Designing a nanobody against ribosomal protein uL29

The target was large ribosomal subunit protein uL29: MNDLKLLRSKLSTETIEELYKNLNLLKKELFNLRFQQALGELKNTSRFSLVKKSIARIKTELTKRSNSEEY

The starting binder was a nanobody of 123 residues: QVQLVESGGGLVQAGGSLRLSCAASGFTFSLFSMGWYRQAPGKEREFVAAITSDGGSTYYADSVKGRFTISRDNAKNTVYLQMNSLKPEDTAVYYCAVVSEALIRSADGGLYWGQGTQVTVSS

Predicted structure:
């Protein structure tokens, strides 16, 4: 199962409010992961990568919606 | 509107069992790790259990290991805590939370918190 494909499908059906809430939660987690990385204590590198990729995908979806009438 | 709604709490005799549920909405549940925390009167909130976003790993406080089981159903946006062999020391308000995997087991690991459900274990 490809988690990023599942995420993209799920994001297309979510409201803008849900997208921003996901983004806020992921940014909080990213801060914690960056802190652990800076201390040399980061143990879950796959989660770090997934969080970064998920943030990027959500930002792309939000941008697409803000620009929909221009396309 | 993010919501975490706990249920299944109540009064139970020592040695008994309860199953807590936490229904999640307003965010992409399957993207996040989830956990349970508890706070007894006059004590600090403490970690109880956590489960990764895909359900692949579970984590438990030493005080509950072997008695409590965390699980999740991503299709139903729900996380569960099966509590067996309950002791009076398990009496607390139990909180569902969205958990940072970087801070799993930490009392401060929650990114978003539910309102809590009371569990009371009588001797």
């Amino acid at each position: 199962m490809n988690d990023l494909k599942l995420l993209r499908s799920k994001l297309s059906t979510e409201t803008i409010e849900e997208l921003y809430k996901n983004l806020n939660l992921l940014k909080k987690e990213l801060f914690n992961l960056r802190f652990q990385q800076a201390l040399g204590e980061l143990k879950n590198t796959s989660r770090f990568s997934l969080v970064k990729k998920s943030i990027a995908r959500i930002k792309t979806e939000l941008t697409k919606r803000s620009n929909s009438e221009e396309y | 509107q993010v919501q975490l709604v706990e249920s299944g709490g109540g009064l139970v005799q020592a040695g008994g069992s309860l199953r807590l549920s936490c229904a999640a909405s307003g965010f992409t549940f399957s993207l996040f790790s989830m956990g349970w925390y508890r706070q007894a009167p006059g004590k600090e909130r403490e970690f109880v259990a956590a489960i990764t976003s895909d359900g692949g790993s579970t984590y438990y406080a030493d005080s509950v290991k072997g008695r409590f089981t965390i699980s999740r159903d991503n299709a139903k946006n729900t996380v569960y805590l099966q509590m067996n062999s309950l002791k009076p020391e398990d009496t607390a308000v139990y909180y569902c939370a969205v958990v940072s995997e970087a801070l799993i087991r930490s009392a401060d690991g929650g990114l978003y918190w539910g309102q809590g459900t009371q569990v009371t274990v009588s001797s």

The site lay mostly on the target's helices, where Leu7, Leu25, Leu26 and Leu33 offered hydrophobic surface among polar residues such as Lys21, Asn22, Glu29, Asn32 and Arg47. The binder met it mainly through CDR1 and CDR3, numbered here sequentially along the chain. All structures and binding effects below are model predictions, not experimental findings.

Step 1. We began in the binder's CDR3 with Tyr112→Asp, where the tyrosine only grazed the target's Leu25. The predicted verdict was improved binding, and the edit was kept. Asp112 formed a salt bridge with the target's Lys21, probably a better use of the position than a loosely placed ring.

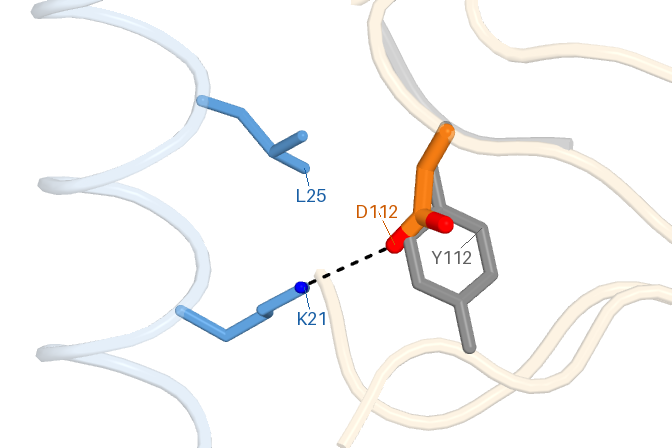
Tyr112→Asp beside the target's Lys21 and Leu25, with the old side chain gray, the new one orange and target residues blue. In every panel, a dashed line is a polar contact in that particular model; a bond that most other predictions lack is treated as absent in the text.

Step 2. Gly26→Asp changed a CDR1 residue that brushed the target's Glu18 and Lys21. The edit was predicted to enhance affinity and was carried forward. Asp26 lay against Lys21 and took over the salt bridge from Asp112, while the binder's Val98 gained contact with Leu25. These gains apparently outweighed having Glu18's like charge nearby.

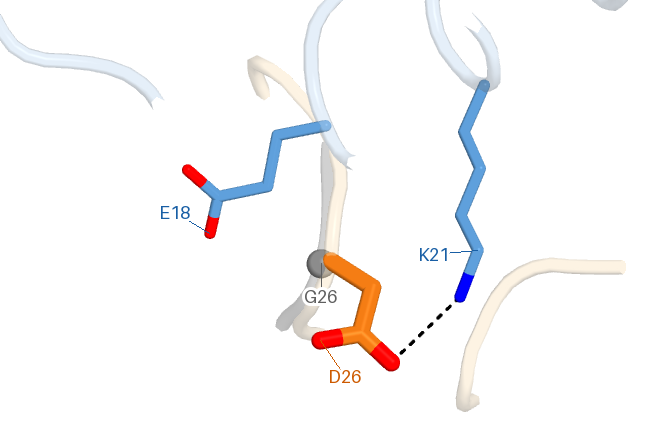
Gly26→Asp with the target's Glu18 and Lys21.

Step 3. Asp54→Asn removed a charge in CDR2, at a position without lasting target contact. The swap left an about equally good predicted binder and was not kept. Asparagine found no partner either, which likely explains the indifference.

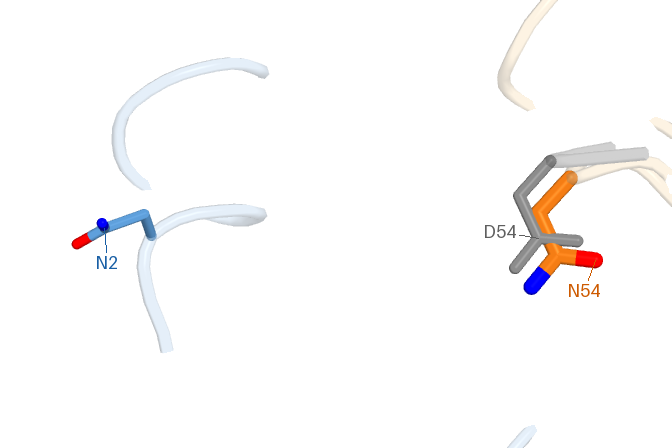
Asp54→Asn with the target's Asn2.

Step 4. Ser57→Lys in CDR2 came with Glu101→Ser in CDR3. Ser57 had no stable contact, whereas Glu101 lay against the target's Arg47 and hydrogen-bonded to Asn44 and, through its backbone, to Glu29. The pair strengthened predicted binding, and both were kept. Lys57 made no stable contact; Ser101 gave up Asn44 and Arg47 but added a side-chain hydrogen bond to Glu29. A hydroxyl may suit that acidic neighbor better than a carboxylate, though neither edit was tested alone.

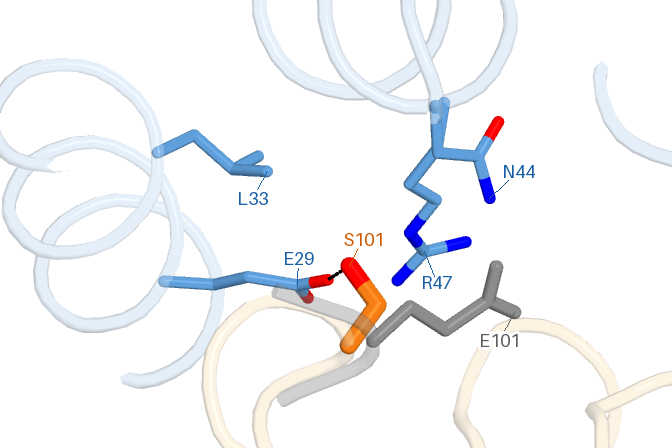
Glu101→Ser with the target's Glu29, Leu33, Asn44 and Arg47.

Step 5. Next came Phe27→Trp and Leu31→Met in CDR1. Phe27 rested on the target's Leu25, and Leu31 on Leu26, with a backbone hydrogen bond to Arg47. Here the edits lowered predicted binding and were dropped. The pose shifted: Trp27 left Leu25 for a patch including Leu7, Leu11 and Ile58, Met31 added Leu50 and Val51, and Asp26 formed a salt bridge with Lys10. The larger ring may have displaced the loop, so wider contact need not mean better fit.

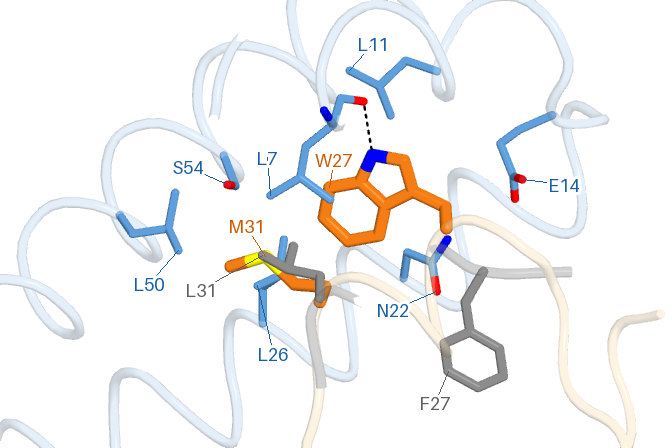
Phe27→Trp and Leu31→Met near the target's Leu7, Asn22, Leu26 and Leu50, with the old binder laid onto the new pose.

Step 6. Phe27→Asn and Phe32→Tyr altered the CDR1 rings that covered the target's Leu25 and, in Phe32's case, Leu26 too. Against the best design so far, predicted binding deteriorated sharply, and the pair was discarded. No reliable pose emerged. Both edits brought polar groups to a hydrophobic patch, and either could have been responsible.

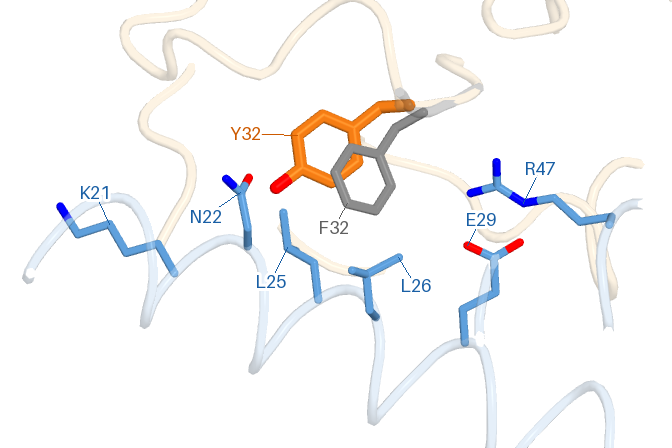
Phe32→Tyr near the target's Leu25, Leu26 and Glu29, with the variant laid onto the earlier design's pose.

Step 7. Asp112→Tyr restored the original residue where aspartate now merely grazed the target's Leu25. The computed verdict was reduced binding, so Asp112 stayed. Tyrosine touched Leu25 just as lightly, and the binder's Val98 lost its contact there. Aspartate may therefore have helped through neighboring packing or overall charge, even without its salt bridge.

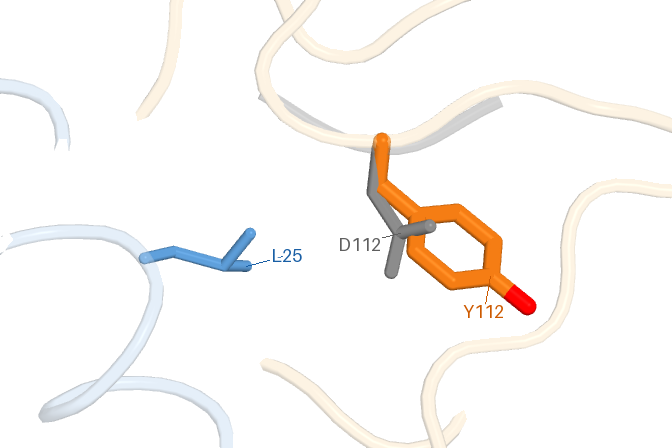
Asp112→Tyr with the target's Leu25.

Step 8. Phe32→Met replaced the ring spanning the target's Leu25 and Leu26 with a flexible chain. The edit was predicted to reduce affinity and was set aside. Met32 reached only Leu26, and although the binder's Leu31 gained Leu7, its Gln1 and Leu111 lost contacts with Lys21 and Glu29. Covering both leucines seemed to take a broad, nonpolar ring.

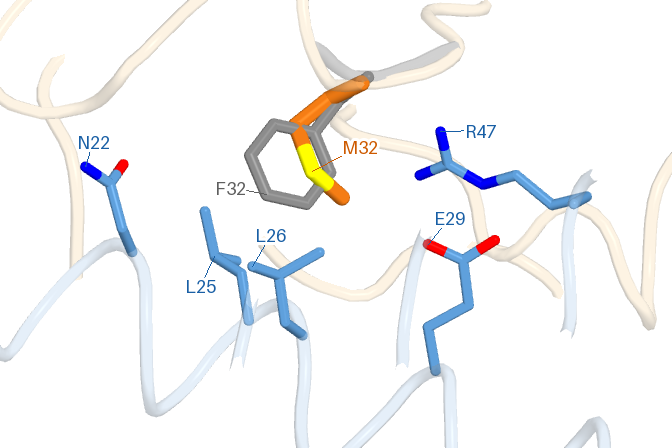
Phe32→Met near the target's Leu25, Leu26 and Glu29.

Step 9. Asp26→Gly and Ser101→Glu reverted the binder residues that paired with the target's Lys21 and Glu29. The swaps left a weaker predicted binder and were not adopted. The salt bridge, the serine's hydrogen bond and Val98's contact with Leu25 disappeared. Glu101's return to Asn44 and Arg47 apparently could not compensate, though the cost cannot be divided between the edits.

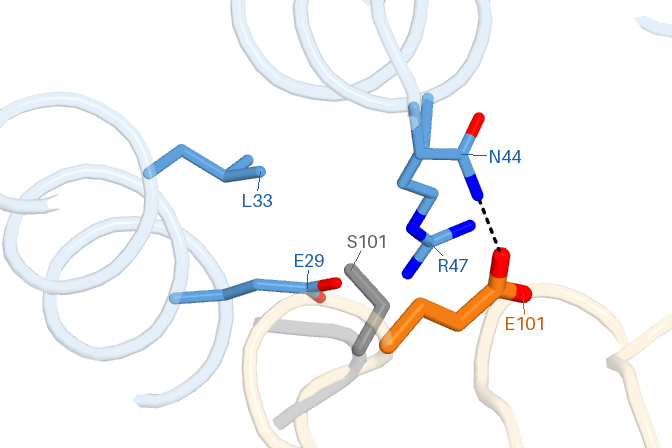
Ser101→Glu with the target's Glu29, Leu33, Asn44 and Arg47.

Step 10. Leu103→Phe enlarged a CDR3 side chain that leaned on the target's Asn32. This weakened predicted binding, so leucine remained. Phenylalanine touched the same residue, and the contacts do not explain the loss.

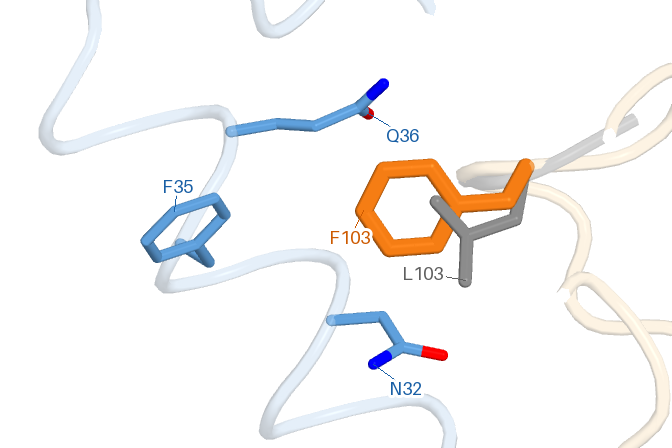
Leu103→Phe with the target's Asn32, Phe35 and Gln36.

Step 11. Thr28→Tyr in CDR1 was combined with Asp54→Asn. Thr28 hydrogen-bonded to the target's Glu14 and Asn22, while Asp54 had no regular partner. Here the edits raised predicted binding, and both entered the best design so far. Tyr28 retained the backbone bond to Asn22 and traded the side-chain bonds for packing against Leu7 and Lys10. Asn54 still found no partner and had been neutral in step 3, so the gain probably came from the ring covering those side chains' nonpolar carbons.

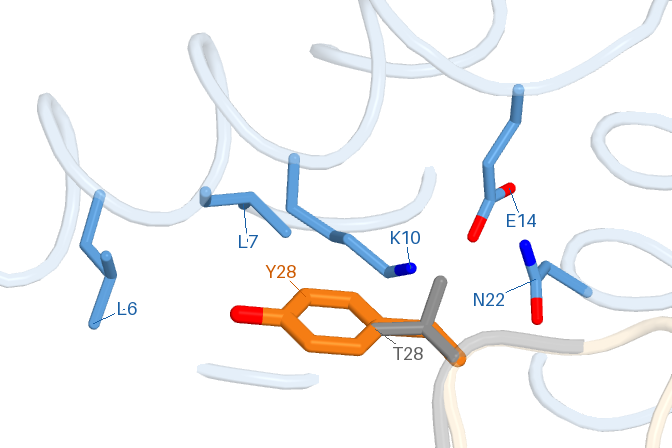
Thr28→Tyr with the target's Leu6, Leu7, Lys10, Glu14 and Asn22.

Step 12. Leu31→Phe was paired with Leu111→Val in CDR3. Leu31 sat against the target's Leu26 and Leu50, and Leu111 against Leu25, Lys28 and Glu29; their backbones bonded to Arg47 and Lys28, respectively. Predicted binding fell far below the best design so far, and both leucines stayed. The variant had no dependable pose. Phenylalanine may have crowded its niche, valine may have fallen short, or both.

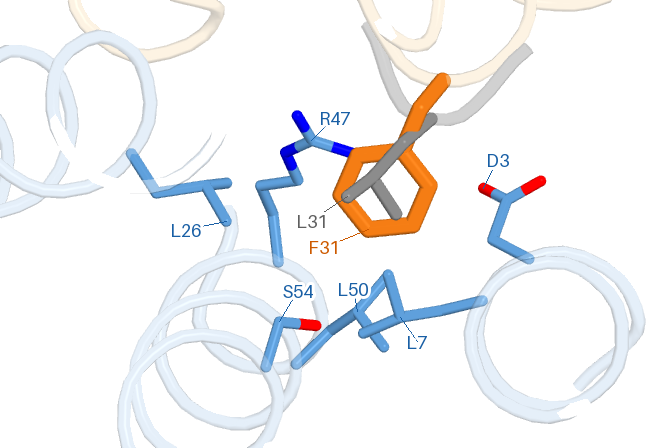
Leu31→Phe near the target's Leu7, Leu26, Arg47 and Leu50.

Step 13. Ser100→His and Leu103→Val changed two CDR3 contacts with the target's Asn32, a hydrogen bond and a packing contact. The predicted verdict was greatly reduced binding, and neither was retained. The binder could not be placed with confidence. Histidine's bulk or valine's shorter reach may have spoiled the fit around Asn32.

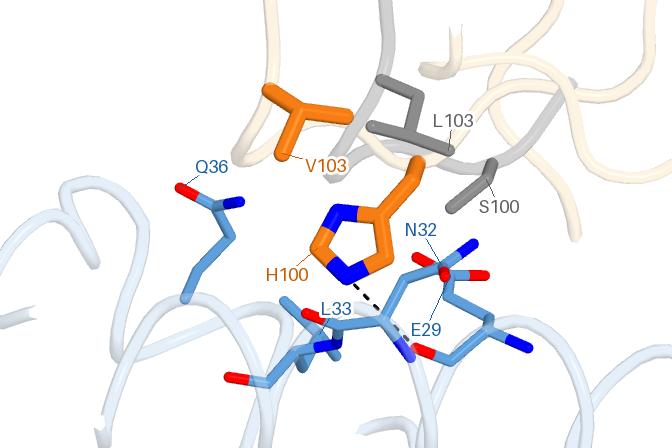
Ser100→His and Leu103→Val with the target's Glu29, Asn32, Leu33 and Gln36.

Step 14. Phe27→Ser, on its own, removed a ring resting on the target's Leu25. The edit was predicted to reduce affinity severely and was dropped. No trustworthy pose remained. Phe27 probably both covered Leu25 and supported the shape of CDR1, which a small polar residue could not do.

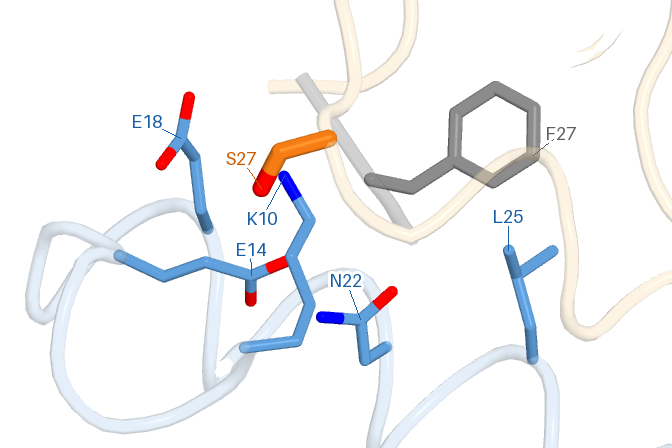
Phe27→Ser near the target's Glu18, Asn22 and Leu25, with the variant laid onto the earlier design's pose.

Step 15. Leu31→Phe returned, now with Phe32→Ile. Both original residues touched the target's Leu26, with Leu31 also reaching Leu50 and Phe32 reaching Leu25. The swaps left a much weaker predicted binder and were rejected. The pose was uncertain. Since both replacements were hydrophobic, shape was the likelier problem.

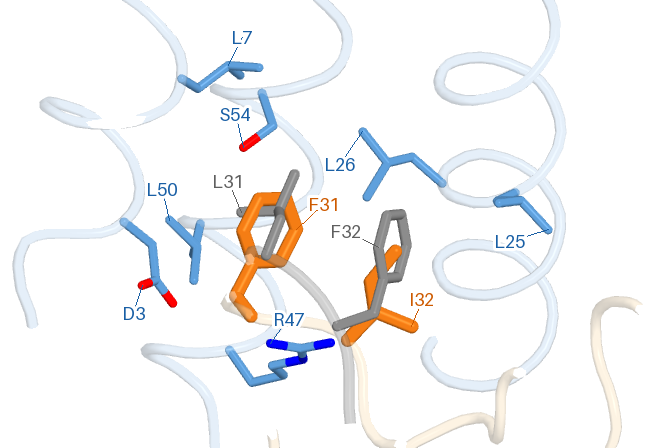
Leu31→Phe and Phe32→Ile near the target's Leu25, Leu26, Arg47 and Leu50.

Step 16. Ser100→Lys and Ser101→Tyr replaced the CDR3 serines that hydrogen-bonded to the target's Asn32 and Glu29. The pair greatly weakened predicted binding, so the serines stayed. No convincing pose was found. Perhaps the loop lay too close to the helix to accept both large side chains.

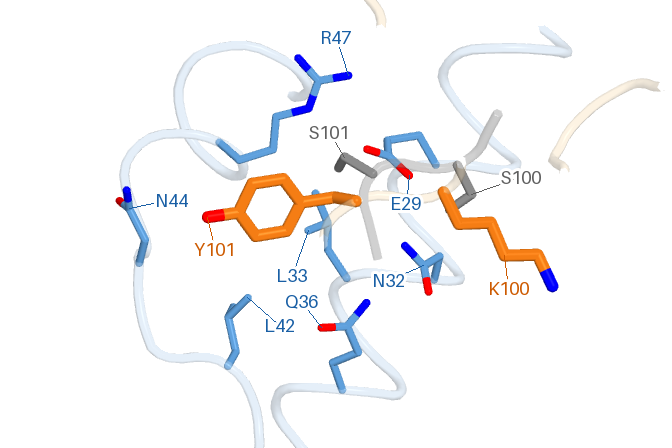
Ser100→Lys and Ser101→Tyr near the target's Glu29, Asn32, Leu33 and Arg47.

Step 17. Phe27→Trp was tried with Tyr28→Asp, at the residues resting on the target's Leu25 and on Leu7 and Lys10, respectively. Here the edits lowered predicted binding steeply and were discarded. Trp27 again left Leu25 for the patch around Leu7 and Ile58, while Asp28 only skimmed Asn22 and Leu25. The Lys21 salt bridge passed from Asp26 back to Asp112. A displaced loop and the loss of the tyrosine's packing may both have contributed.

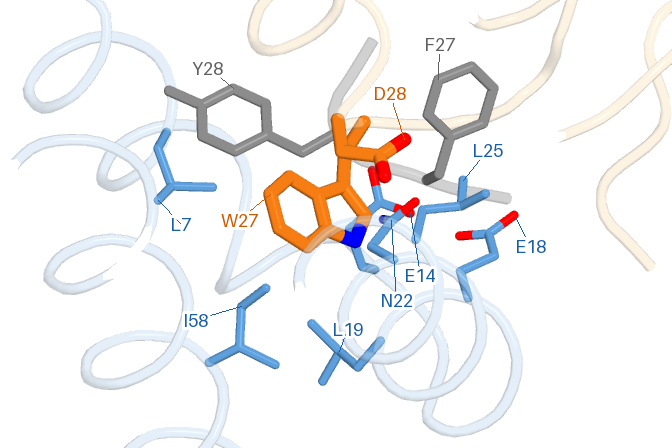
Phe27→Trp and Tyr28→Asp near the target's Leu7, Asn22, Leu25 and Ile58, with the old binder laid onto the new pose.

The best design overall came from step 11 and carried Gly26→Asp, Thr28→Tyr, Asp54→Asn, Ser57→Lys, Glu101→Ser and Tyr112→Asp. It was predicted to bind far better than the start, with a confidently modelled interface.

Its sequence was: QVQLVESGGGLVQAGGSLRLSCAASDFYFSLFSMGWYRQAPGKEREFVAAITSNGGKTYYADSVKGRFTISRDNAKNTVYLQMNSLKPEDTAVYYCAVVSSALIRSADGGLDWGQGTQVTVSS

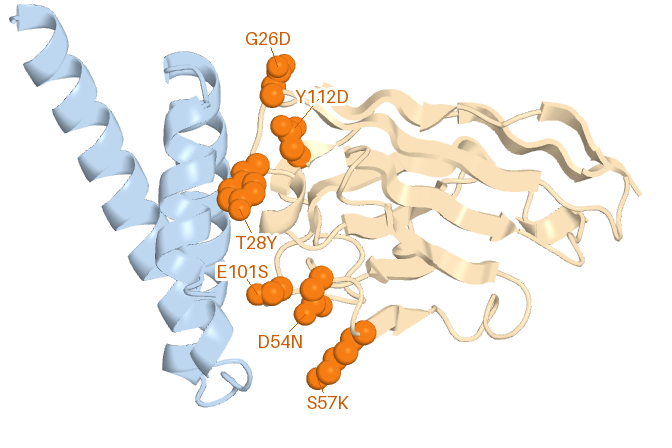
The final complex, with the target pale blue, the binder pale orange and side chains that differ from the start as orange spheres.

So what did this target want? The predictions favored close-fitting hydrophobic cover for its Leu25, Leu26 and Leu50, supplied by the binder's Phe27, Leu31, Phe32, Val98 and Leu111. Around that core, they favored aspartate at binder position 26 facing Lys21, aspartate at 112, and tyrosine at 28 against Leu7 and Lys10. In CDR3, they favored small hydrogen-bonding serines at 100 and 101, facing the target's Asn32 and Glu29, and leucine at 103. CDR2 made no lasting contact at the positions tried.

The predictions argued most directly against serine at 27, methionine at 32 and phenylalanine at 103. On the weaker evidence of paired edits, they also disfavored tryptophan at 27, phenylalanine at 31, valine at 111 and bulky residues at 100 and 101.